Designing an antibody Fv against acyl carrier protein

The starting design is an antibody Fv that sits across a helical face of acyl carrier protein from Caulobacterales.

Starting design: VH: QVQLQESGPGLVKPSQTLSLTCTVSGYSSTNGRLVNWIRQHPGKGLEWIGYIFYGRRTYYNPSLKSRVTISRDTSKNQFSLKLSSVTAADTAVYYCARHSNDDYYWGQGTLVTVSS VL: DVVMTQSPLSLPVTLGQPASISCRSSQSYSLWPEGFFHEWFQQRPGQSPRLLIYGGSNRASGVPDRFSGSGSGTDFTLKISRVEAEDVGVYYCYQFFIYDTTFGQGTKLEIK

Target: MAQMIPSDDELFDVISKEALIDRATLTREANLEDLGIASLDVISVLFEVEERYGIVVEAEELSDCKTLGELMDKLKDRAQAAASV

The predicted pose of the binder on its target:
Amino acid sequence: MAQMIPSDDELFDVISKEALIDRATLTREANLEDLGIASLDVISVLFEVEERYGIVVEAEELSDCKTLGELMDKLKDRAQAAASV
Amino acid sequence: QVQLQESGPGLVKPSQTLSLTCTVSGYSSTNGRLVNWIRQHPGKGLEWIGYIFYGRRTYYNPSLKSRVTISRDTSKNQFSLKLSSVTAADTAVYYCARHSNDDYYWGQGTLVTVSS
Amino acid sequence: DVVMTQSPLSLPVTLGQPASISCRSSQSYSLWPEGFFHEWFQQRPGQSPRLLIYGGSNRASGVPDRFSGSGSGTDFTLKISRVEAEDVGVYYCYQFFIYDTTFGQGTKLEIK
Repeated sequence: MAQMIPSDDELFDVISKEALIDRATLTREANLEDLGIASLDVISVLFEVEERYGIVVEAEELSDCKTLGELMDKLKDRAQAAASV
Repeated sequence: QVQLQESGPGLVKPSQTLSLTCTVSGYSSTNGRLVNWIRQHPGKGLEWIGYIFYGRRTYYNPSLKSRVTISRDTSKNQFSLKLSSVTAADTAVYYCARHSNDDYYWGQGTLVTVSS
Repeated sequence: DVVMTQSPLSLPVTLGQPASISCRSSQSYSLWPEGFFHEWFQQRPGQSPRLLIYGGSNRASGVPDRFSGSGSGTDFTLKISRVEAEDVGVYYCYQFFIYDTTFGQGTKLEIK
């Protein structure tokens, strides 16, 4: 299990690389529609996060996020919980 | 341009393993983004079996998870489905399909009959 | 586990008239655009399925503009503005998200 908790910069790097989006355009306030990320690209990002940080994201955990920053905070919280076990 | 073709035995005996191959032809630098296996029981709807993502990560329908394996032959542009301990209830047309961001291409399907 | 429920299961339609097929998902995703992980397929008699709508509302390549998709919350709709004879077949809604990939039961569209 990875012990690292990702930073915002690390998560932006993963999103930029997996979705082929200019990193300079990624902000915590963005929603996915504004960024033009496709659905399979989101899945690719989630798989990469699981590989790097050992977390599995359940659909329920993402259902109430409004922004990319809220998504990223949930991913960090999951990584923190996994590191504590 | 991208084409998928299922192949394998059309008749399988109960308790044996159903084994199918999906051959992807045409251009593909990543062998398809998601390769799904789907089946359709006679006169029934579509049932998702599972997928393999970028030829490496697999996820399965929970109802079949204990019996199913999907894999990729890394030396070929081929994907396989294995379903163990089959019964007559596994008789269906089996499809492979390539899912990408704006398309979803299906093979022609292959009927597998499970009969003693 | 996500369940996709279609209504109606049988849809007789007069040629040239509109048709509407509903799909209800047991799980919604508020972060993403409506229908982001949602697709519609058509299966004509004796053929493999084909993609009609992806991302809830985008027509796949080669799909006539009489087909449209929309959704709100857990409810998704496929509409055909004017049914043609070639539209006979079974229509499936589909949602995908890692473990939660599944099809609806199908809606058989017939010309009456």

All structures and outcomes here come from computational prediction, and no binding was measured. H: and L: mark the binder's heavy and light chains, and unprefixed residues belong to the target. Numbering runs sequentially along each chain, without an antibody scheme.

The target's Leu40, Val42, Ile43, Leu46 and Phe47 form a hydrophobic strip. CDR-H1 and CDR-H3 meet Leu40, while CDR-H2 surrounds Phe47 and reaches Glu50 and Glu51. CDR-L1 and CDR-L3 cover the middle of the strip and extend toward Ala59, Leu62 and Ser63. Each mutant is made from, and compared with, the best design so far, called the parent.

Mutant 1. Gain, loss or no change from H:Y54N + H:Y59K + L:L31N? In the parent, H:Tyr54 grazes Ser44, and H:Tyr59 rests on Phe47 and hydrogen-bonds to Glu50. L:Leu31 lies against Leu32, Cys65, Thr67 and Leu71, with a backbone hydrogen bond to Cys65.

Result: A predicted gain, and this mutant becomes the parent. H:Asn54 still grazes Ser44, H:Lys59 keeps Phe47, and L:Asn31 hydrogen-bonds to the Ser63 backbone. H:Arg56 gains a salt bridge to Glu51, while H:Arg57 loses one to Glu50. Extra positive charge may suit this acidic edge, but no replacement can be credited alone.

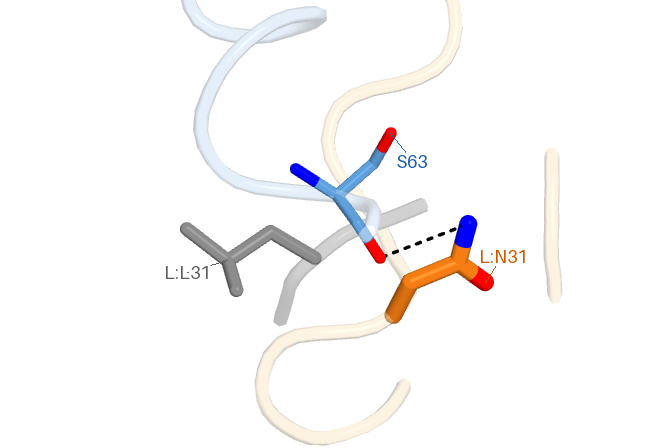
L:L31N beside Ser63, with the old binder laid onto the new pose, the old side chain gray, the new one orange and the target blue. Each close-up shows one of several predicted models, with close polar atoms joined by dashes; the text follows the consensus of the predictions, so the two can differ.

Mutant 2. Could you tell me whether H:F53S + H:R57P tends to improve or spoil predicted binding? H:Phe53 covers Ile43, Ser44 and Phe47, while H:Arg57 leans on Phe47 and pairs with Glu48 and Glu51.

Result: It is predicted to spoil binding badly. No reliable pose emerges, so new contacts are unknown. Plausibly, removing an aromatic ring and a positive charge undermines the hold around Phe47, and proline may also distort the loop.

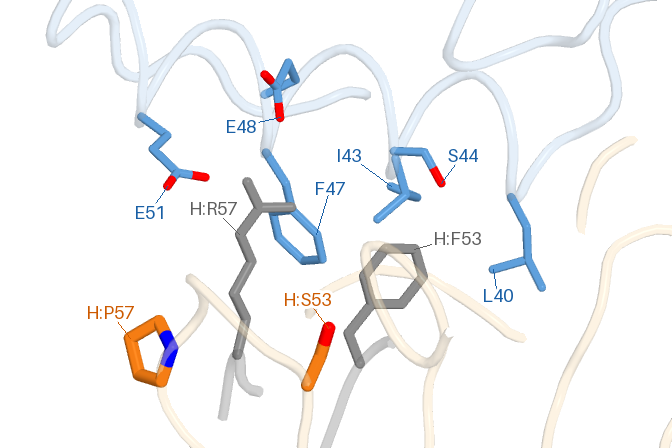
H:F53S + H:R57P with the target's Ile43, Ser44, Phe47, Glu48 and Glu51.

Mutant 3. How would H:H99Y + L:F96W change the interaction? H:His99 contacts Leu40, and L:Phe96 contacts Ser39.

Result: It would be expected to weaken it greatly. H:Tyr99 keeps Leu40, and L:Trp96 spreads over Ser39, Leu40 and Ile43. However, H:Asn101 leaves Ala38, and H:Arg57 trades Glu51 for Glu50. The larger rings may crowd the center of the interface.

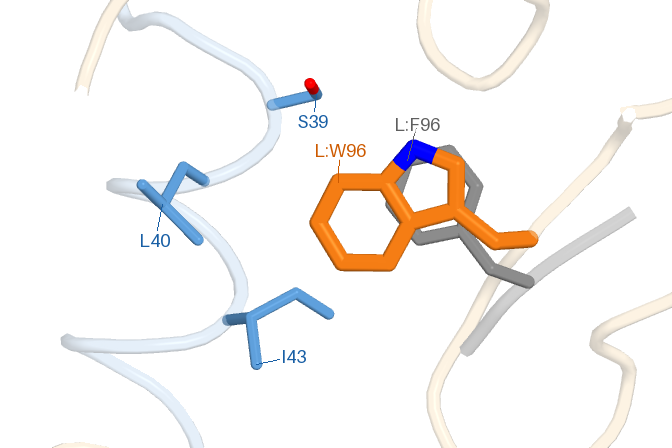
L:F96W with the target's Ser39, Leu40 and Ile43.

Mutant 4. How does H:H99Q + L:I98L look for binding? H:His99 sits against Leu40, and L:Ile98 against Ile43, Leu46 and Phe47.

Result: Poor; predicted binding deteriorates. H:Gln99 only brushes Leu40, L:Leu98 misses Ile43, and L:Trp32 leaves Leu62. A looser hydrophobic fit may outweigh the gains, which include a salt bridge from H:Lys59 to Glu50.

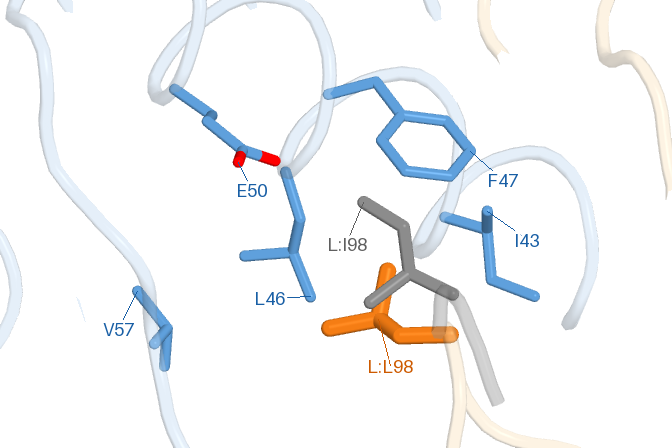
L:I98L with the target's Ile43, Leu46 and Phe47.

Mutant 5. Does H:R56G + L:F36N + L:F97L raise predicted binding? H:Arg56 pairs with Glu51. L:Phe36 covers Ala38, Ser39 and Val42, and L:Phe97 covers Leu46, Ala59 and Leu62.

Result: It doesn't; computed binding falls sharply. None of the new residues holds a stable contact, the pose moves, and H:Tyr51 and H:Lys59 lose Phe47. The smaller side chains probably remove too much support to keep the Fv in place.

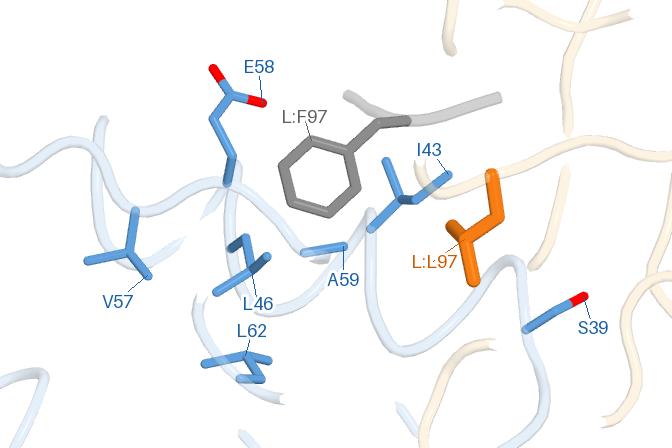
L:F97L with the target's Leu46, Val57, Ala59 and Leu62.

Mutant 6. Claim: H:R33F + L:Y29L + L:F36E is predicted to bind better than the parent. H:Arg33 touches Leu40 and pairs with Asp41, L:Tyr29 rests on Ala59, and L:Phe36 covers Ala38, Ser39 and Val42. Agree or disagree?

Result: Disagree; it is predicted to bind worse. H:Phe33 grazes Leu40, while L:Leu29 and L:Glu36 find no lasting partner. The binder shifts, taking L:Phe97 and L:Ile98 off Leu46. Both polar replacements of L:Phe36 accompany a changed pose, suggesting that the ring helps seat the binder, though neither is tested alone.

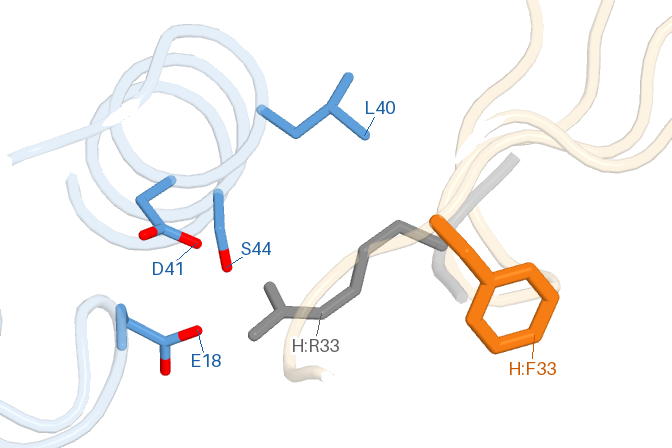
H:R33F with the target's Glu18, Leu40, Asp41 and Ser44.

Mutant 7. Gain, loss or no change from L:Y29Q + L:F97W? Both old residues touch Ala59, and L:Phe97 also meets Leu46 and Leu62.

Result: A predicted gain, and both replacements enter the parent. L:Trp97 lies against Leu46, Val57, Glu58 and Ala59 and hydrogen-bonds to the Val57 backbone. L:Gln29 only brushes Ala59, and H:Lys59 gains a bridge to Glu50. Tryptophan's broad ring and NH donor plausibly suit this boundary between hydrophobic helix and exposed backbone, though its effect is not isolated.

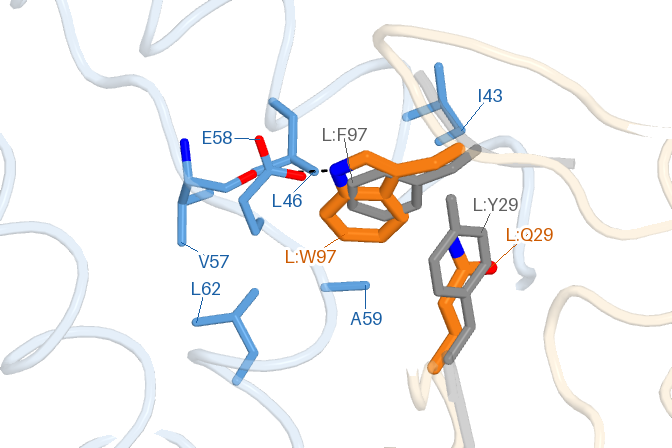
L:Y29Q + L:F97W with the target's Leu46, Val57, Glu58 and Ala59.

Mutant 8. Would you let me know whether L:I98R + L:Y99K is expected to improve or spoil binding? L:Ile98 contacts Ile43, Leu46 and Phe47. L:Tyr99 rests on Val56 and hydrogen-bonds to the Val57 backbone.

Result: It tends to spoil predicted binding. L:Arg98 keeps those hydrophobic neighbors, bonds to the Leu46 backbone and pairs with Glu50 and Glu58. L:Lys99 touches only Glu58, and H:Lys59 loses Glu50. The new bridges may not repay the displaced one, the lost tyrosine contacts and the cost of partly burying a charge.

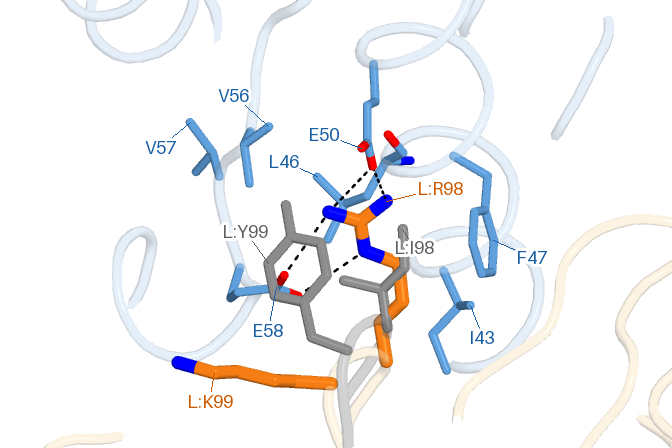
L:I98R + L:Y99K with the target's Leu46, Glu50, Val56, Val57 and Glu58.

Mutant 9. How would H:N54L + H:R57L + L:F37Y change the interaction? H:Asn54 grazes Ser44, H:Arg57 engages Phe47, Glu48 and Glu51, and L:Phe37 contacts Ser39 and Val42.

Result: It would greatly weaken the modelled interaction, leaving no trustworthy pose to inspect. Leucine cannot replace arginine's salt bridges, and the tyrosine hydroxyl may fit poorly against the helix, but either explanation is conjecture.

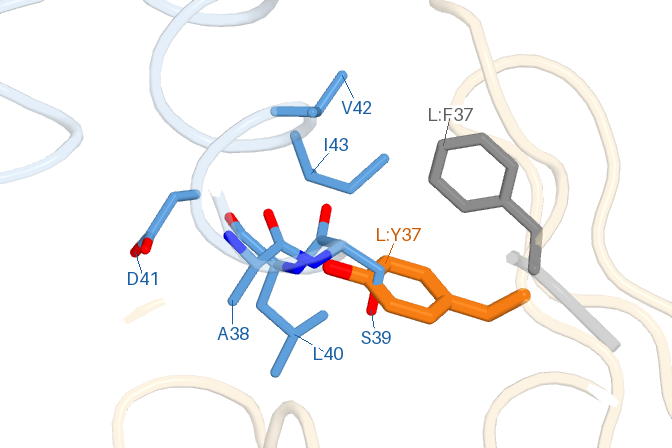
L:F37Y laid onto the earlier design's pose, near the target's Ser39, Val42 and Ile43.

Mutant 10. How does H:R33I + L:Y99L look for binding? H:Arg33 pairs with Asp41, while L:Tyr99 holds Val56 and the Val57 backbone.

Result: Very poor; predicted binding deteriorates steeply. Neither new residue keeps a steady contact, and H:Arg57 trades Glu48 for Glu50. Aliphatic side chains offer neither charge nor hydrogen bonds, but this mutant alone cannot show which loss matters.

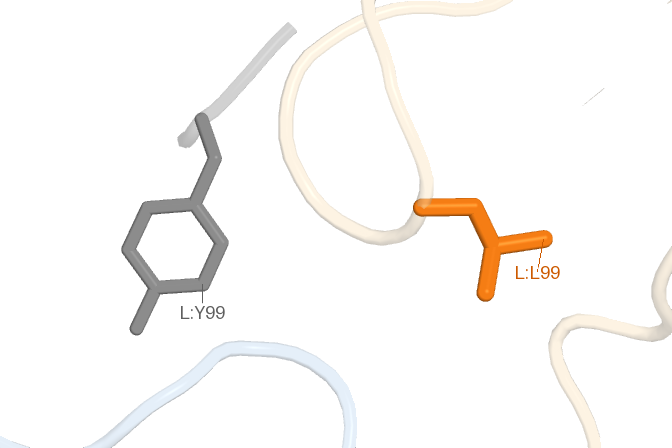
L:Y99L with the old binder laid onto the new pose and no target residue near enough to draw.

Mutant 11. Does L:S30T + L:F37L raise computed binding? L:Ser30 brushes Ser63, and L:Phe37 sits on Ser39 and Val42.

Result: It doesn't; it lowers predicted binding greatly. L:Thr30 meets Leu62 and Ser63, while L:Leu37 trades Val42 for Leu40 and Ile43. Nearby, L:Phe96 loses Ser39 and Leu40, and L:Phe36 loses Ala38. The aromatic cluster seems to rearrange into a poorer fit.

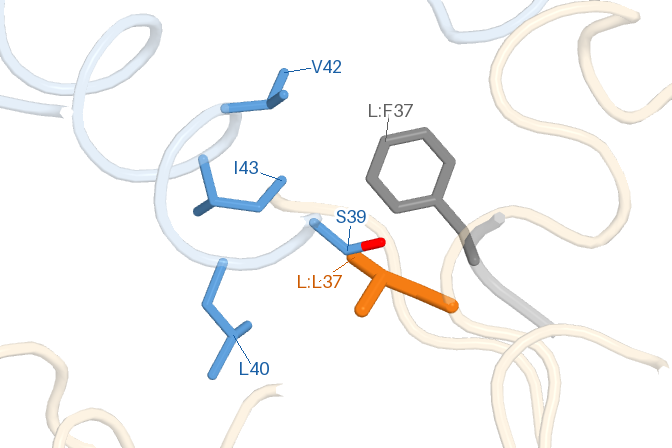
L:F37L with the target's Ser39, Leu40, Val42 and Ile43.

Mutant 12. Claim: H:R57K + L:W32R + L:F37R is predicted to be a better binder than the parent. H:Arg57 engages Phe47, Glu48 and Glu51. L:Trp32 covers Leu32 and Val42, and L:Phe37 covers Ser39 and Val42. Agree or disagree?

Result: Disagree; it is computed to bind far worse. H:Lys57 keeps Phe47 without the bridges, L:Arg32 has no stable partner, and L:Arg37 merely grazes Ser39. L:Phe36 also leaves Ala38 and Ser39. Even on an acidic target, positive charge appears a poor substitute for rings over hydrophobic surface.

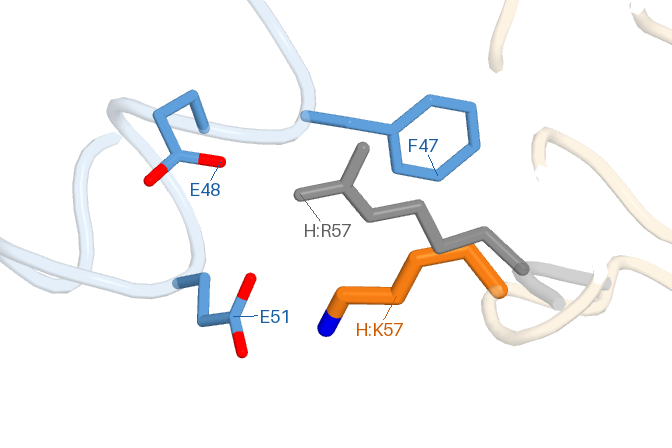
H:R57K with the target's Phe47, Glu48 and Glu51.

Mutant 13. Gain, loss or no change from H:R33L + H:Y51W? H:Arg33 pairs with Asp41, and H:Tyr51 leans on Phe47.

Result: A predicted loss. H:Leu33 makes no lasting contact, and H:Trp51 meets Ile43 instead of Phe47. H:Phe53 and L:Ile98 lose Ile43, L:Tyr99 loses its backbone bond, and L:Asp100 approaches the like-charged Glu58. The bulkier ring may be displacing its neighbors.

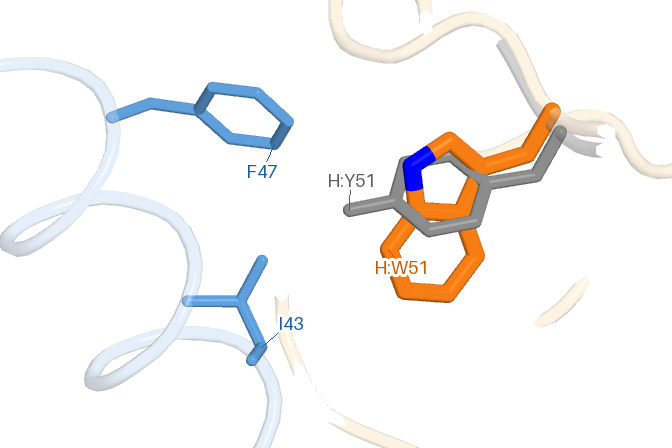
H:Y51W with the target's Ile43 and Phe47.

Mutant 14. Could you say whether H:Y51F + L:N31Q tends to improve or spoil modelled binding? H:Tyr51 contacts Phe47, and L:Asn31 hydrogen-bonds to the Ser63 backbone.

Result: It is predicted to spoil binding severely. H:Phe51 slips off Phe47, while L:Gln31 keeps the backbone bond and touches Ser63 and Asp64. The tyrosine hydroxyl may help position its ring, but these modest contact changes do not explain so large a drop.

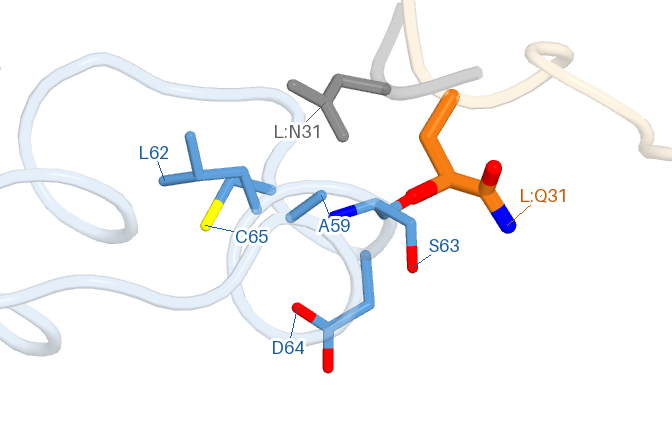
L:N31Q with the target's Leu62, Ser63, Asp64 and Cys65.

Mutant 15. How would H:R33K + L:W97Q + L:I98D change the interaction? H:Arg33 pairs with Asp41, L:Trp97 spans Leu46 and Val57 through Ala59, and L:Ile98 covers Ile43, Leu46 and Phe47.

Result: It would be expected to weaken it drastically. H:Lys33 and L:Gln97 lack stable contacts, and L:Asp98 ends up near Glu60. The pose changes, with H:Tyr51 and H:Lys59 leaving Phe47. Lost hydrophobic cover and charge repulsion probably act together.

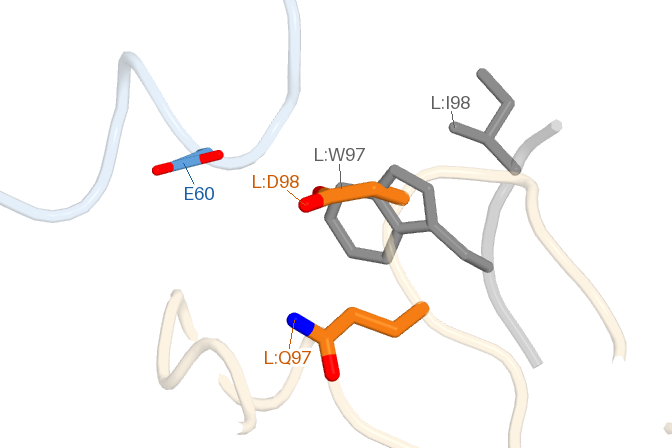
L:W97Q + L:I98D near the target's Glu60, with the old binder laid onto the new pose.

Mutant 16. How does H:R33I + L:S30N look for binding? H:Arg33 pairs with Asp41, and L:Ser30 lightly touches Ser63.

Result: Unremarkable, with predicted binding about unchanged, so the parent stays. H:Ile33 gives up the bridge, and L:Asn30 still just reaches Ser63. The bridge therefore seems dispensable, which points to L:Y99L as the likelier cause of the drop in mutant 10.

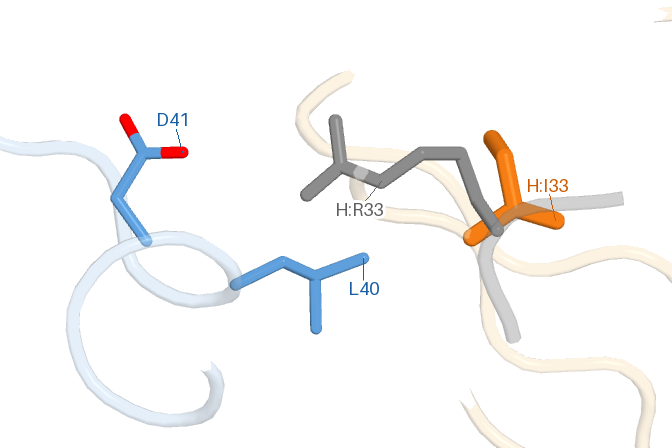
H:R33I with the target's Leu40 and Asp41.

Mutant 17. Does H:G32N + L:P33L raise computed binding? H:Gly32 has no consistent target contact, and L:Pro33 grazes Glu33.

Result: It does raise predicted binding, and both replacements are kept. H:Asn32 touches Leu40 and hydrogen-bonds to Asp41, Ser44 and the Glu18 backbone, while L:Leu33 settles on Leu62. H:Asn101 gains Leu40 as H:His99 loses it. Both replacements put nearly idle positions to use, and either or both may account for the gain.

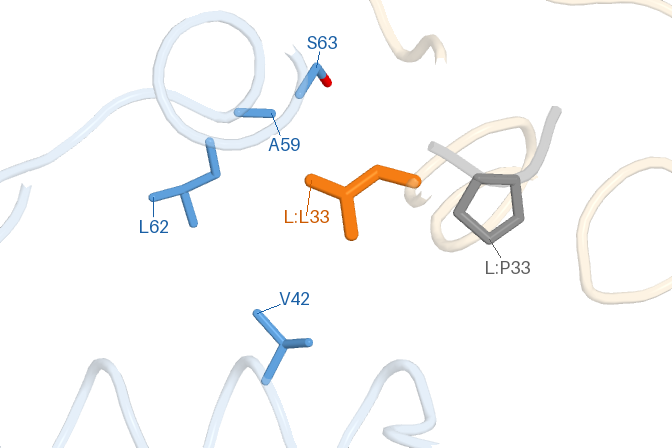
L:P33L near the target's Val42, Ala59, Leu62 and Ser63, with the old binder laid onto the new pose.

Mutant 17 is the best design overall, with a confidently modelled interface and far better predicted binding than the start. It carries H:G32N + H:Y54N + H:Y59K + L:Y29Q + L:L31N + L:P33L + L:F97W.

Final design: VH: QVQLQESGPGLVKPSQTLSLTCTVSGYSSTNNRLVNWIRQHPGKGLEWIGYIFNGRRTKYNPSLKSRVTISRDTSKNQFSLKLSSVTAADTAVYYCARHSNDDYYWGQGTLVTVSS VL: DVVMTQSPLSLPVTLGQPASISCRSSQSQSNWLEGFFHEWFQQRPGQSPRLLIYGGSNRASGVPDRFSGSGSGTDFTLKISRVEAEDVGVYYCYQFWIYDTTFGQGTKLEIK

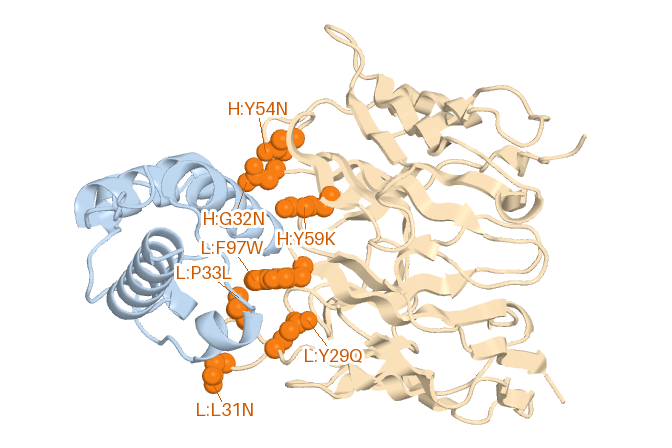
The whole final complex, with the target pale blue, the binder pale orange and side chains that differ from the start as orange spheres.

For this target, the predictions favor closely fitted hydrophobic cover from Ala38 to Phe47. L:Trp32, L:Phe36, L:Phe37 and L:Phe96 supply rings at one end, H:Tyr51 and H:Phe53 at the other, and L:Ile98 fits against Ile43, Leu46 and Phe47. Beside the strip, they favor aromatics that can hydrogen-bond to the Val57 backbone, namely L:Trp97 and L:Tyr99.

Around the rim, the predictions favor positive charge at H:Arg56, H:Arg57 and H:Lys59, facing Glu48, Glu50 and Glu51. They also favor small hydrogen-bonding side chains at H:Asn32 and L:Asn31, and a hydrophobic L:Leu33 against Leu62. H:Arg33 appears replaceable.

They disfavor shrinking or charging the hydrophobic core, enlarging the rings at H:Tyr51, H:His99 and L:Phe96, and bringing acidic side chains near the target's own. Because the replacements come in groups, each of these preferences remains an inference.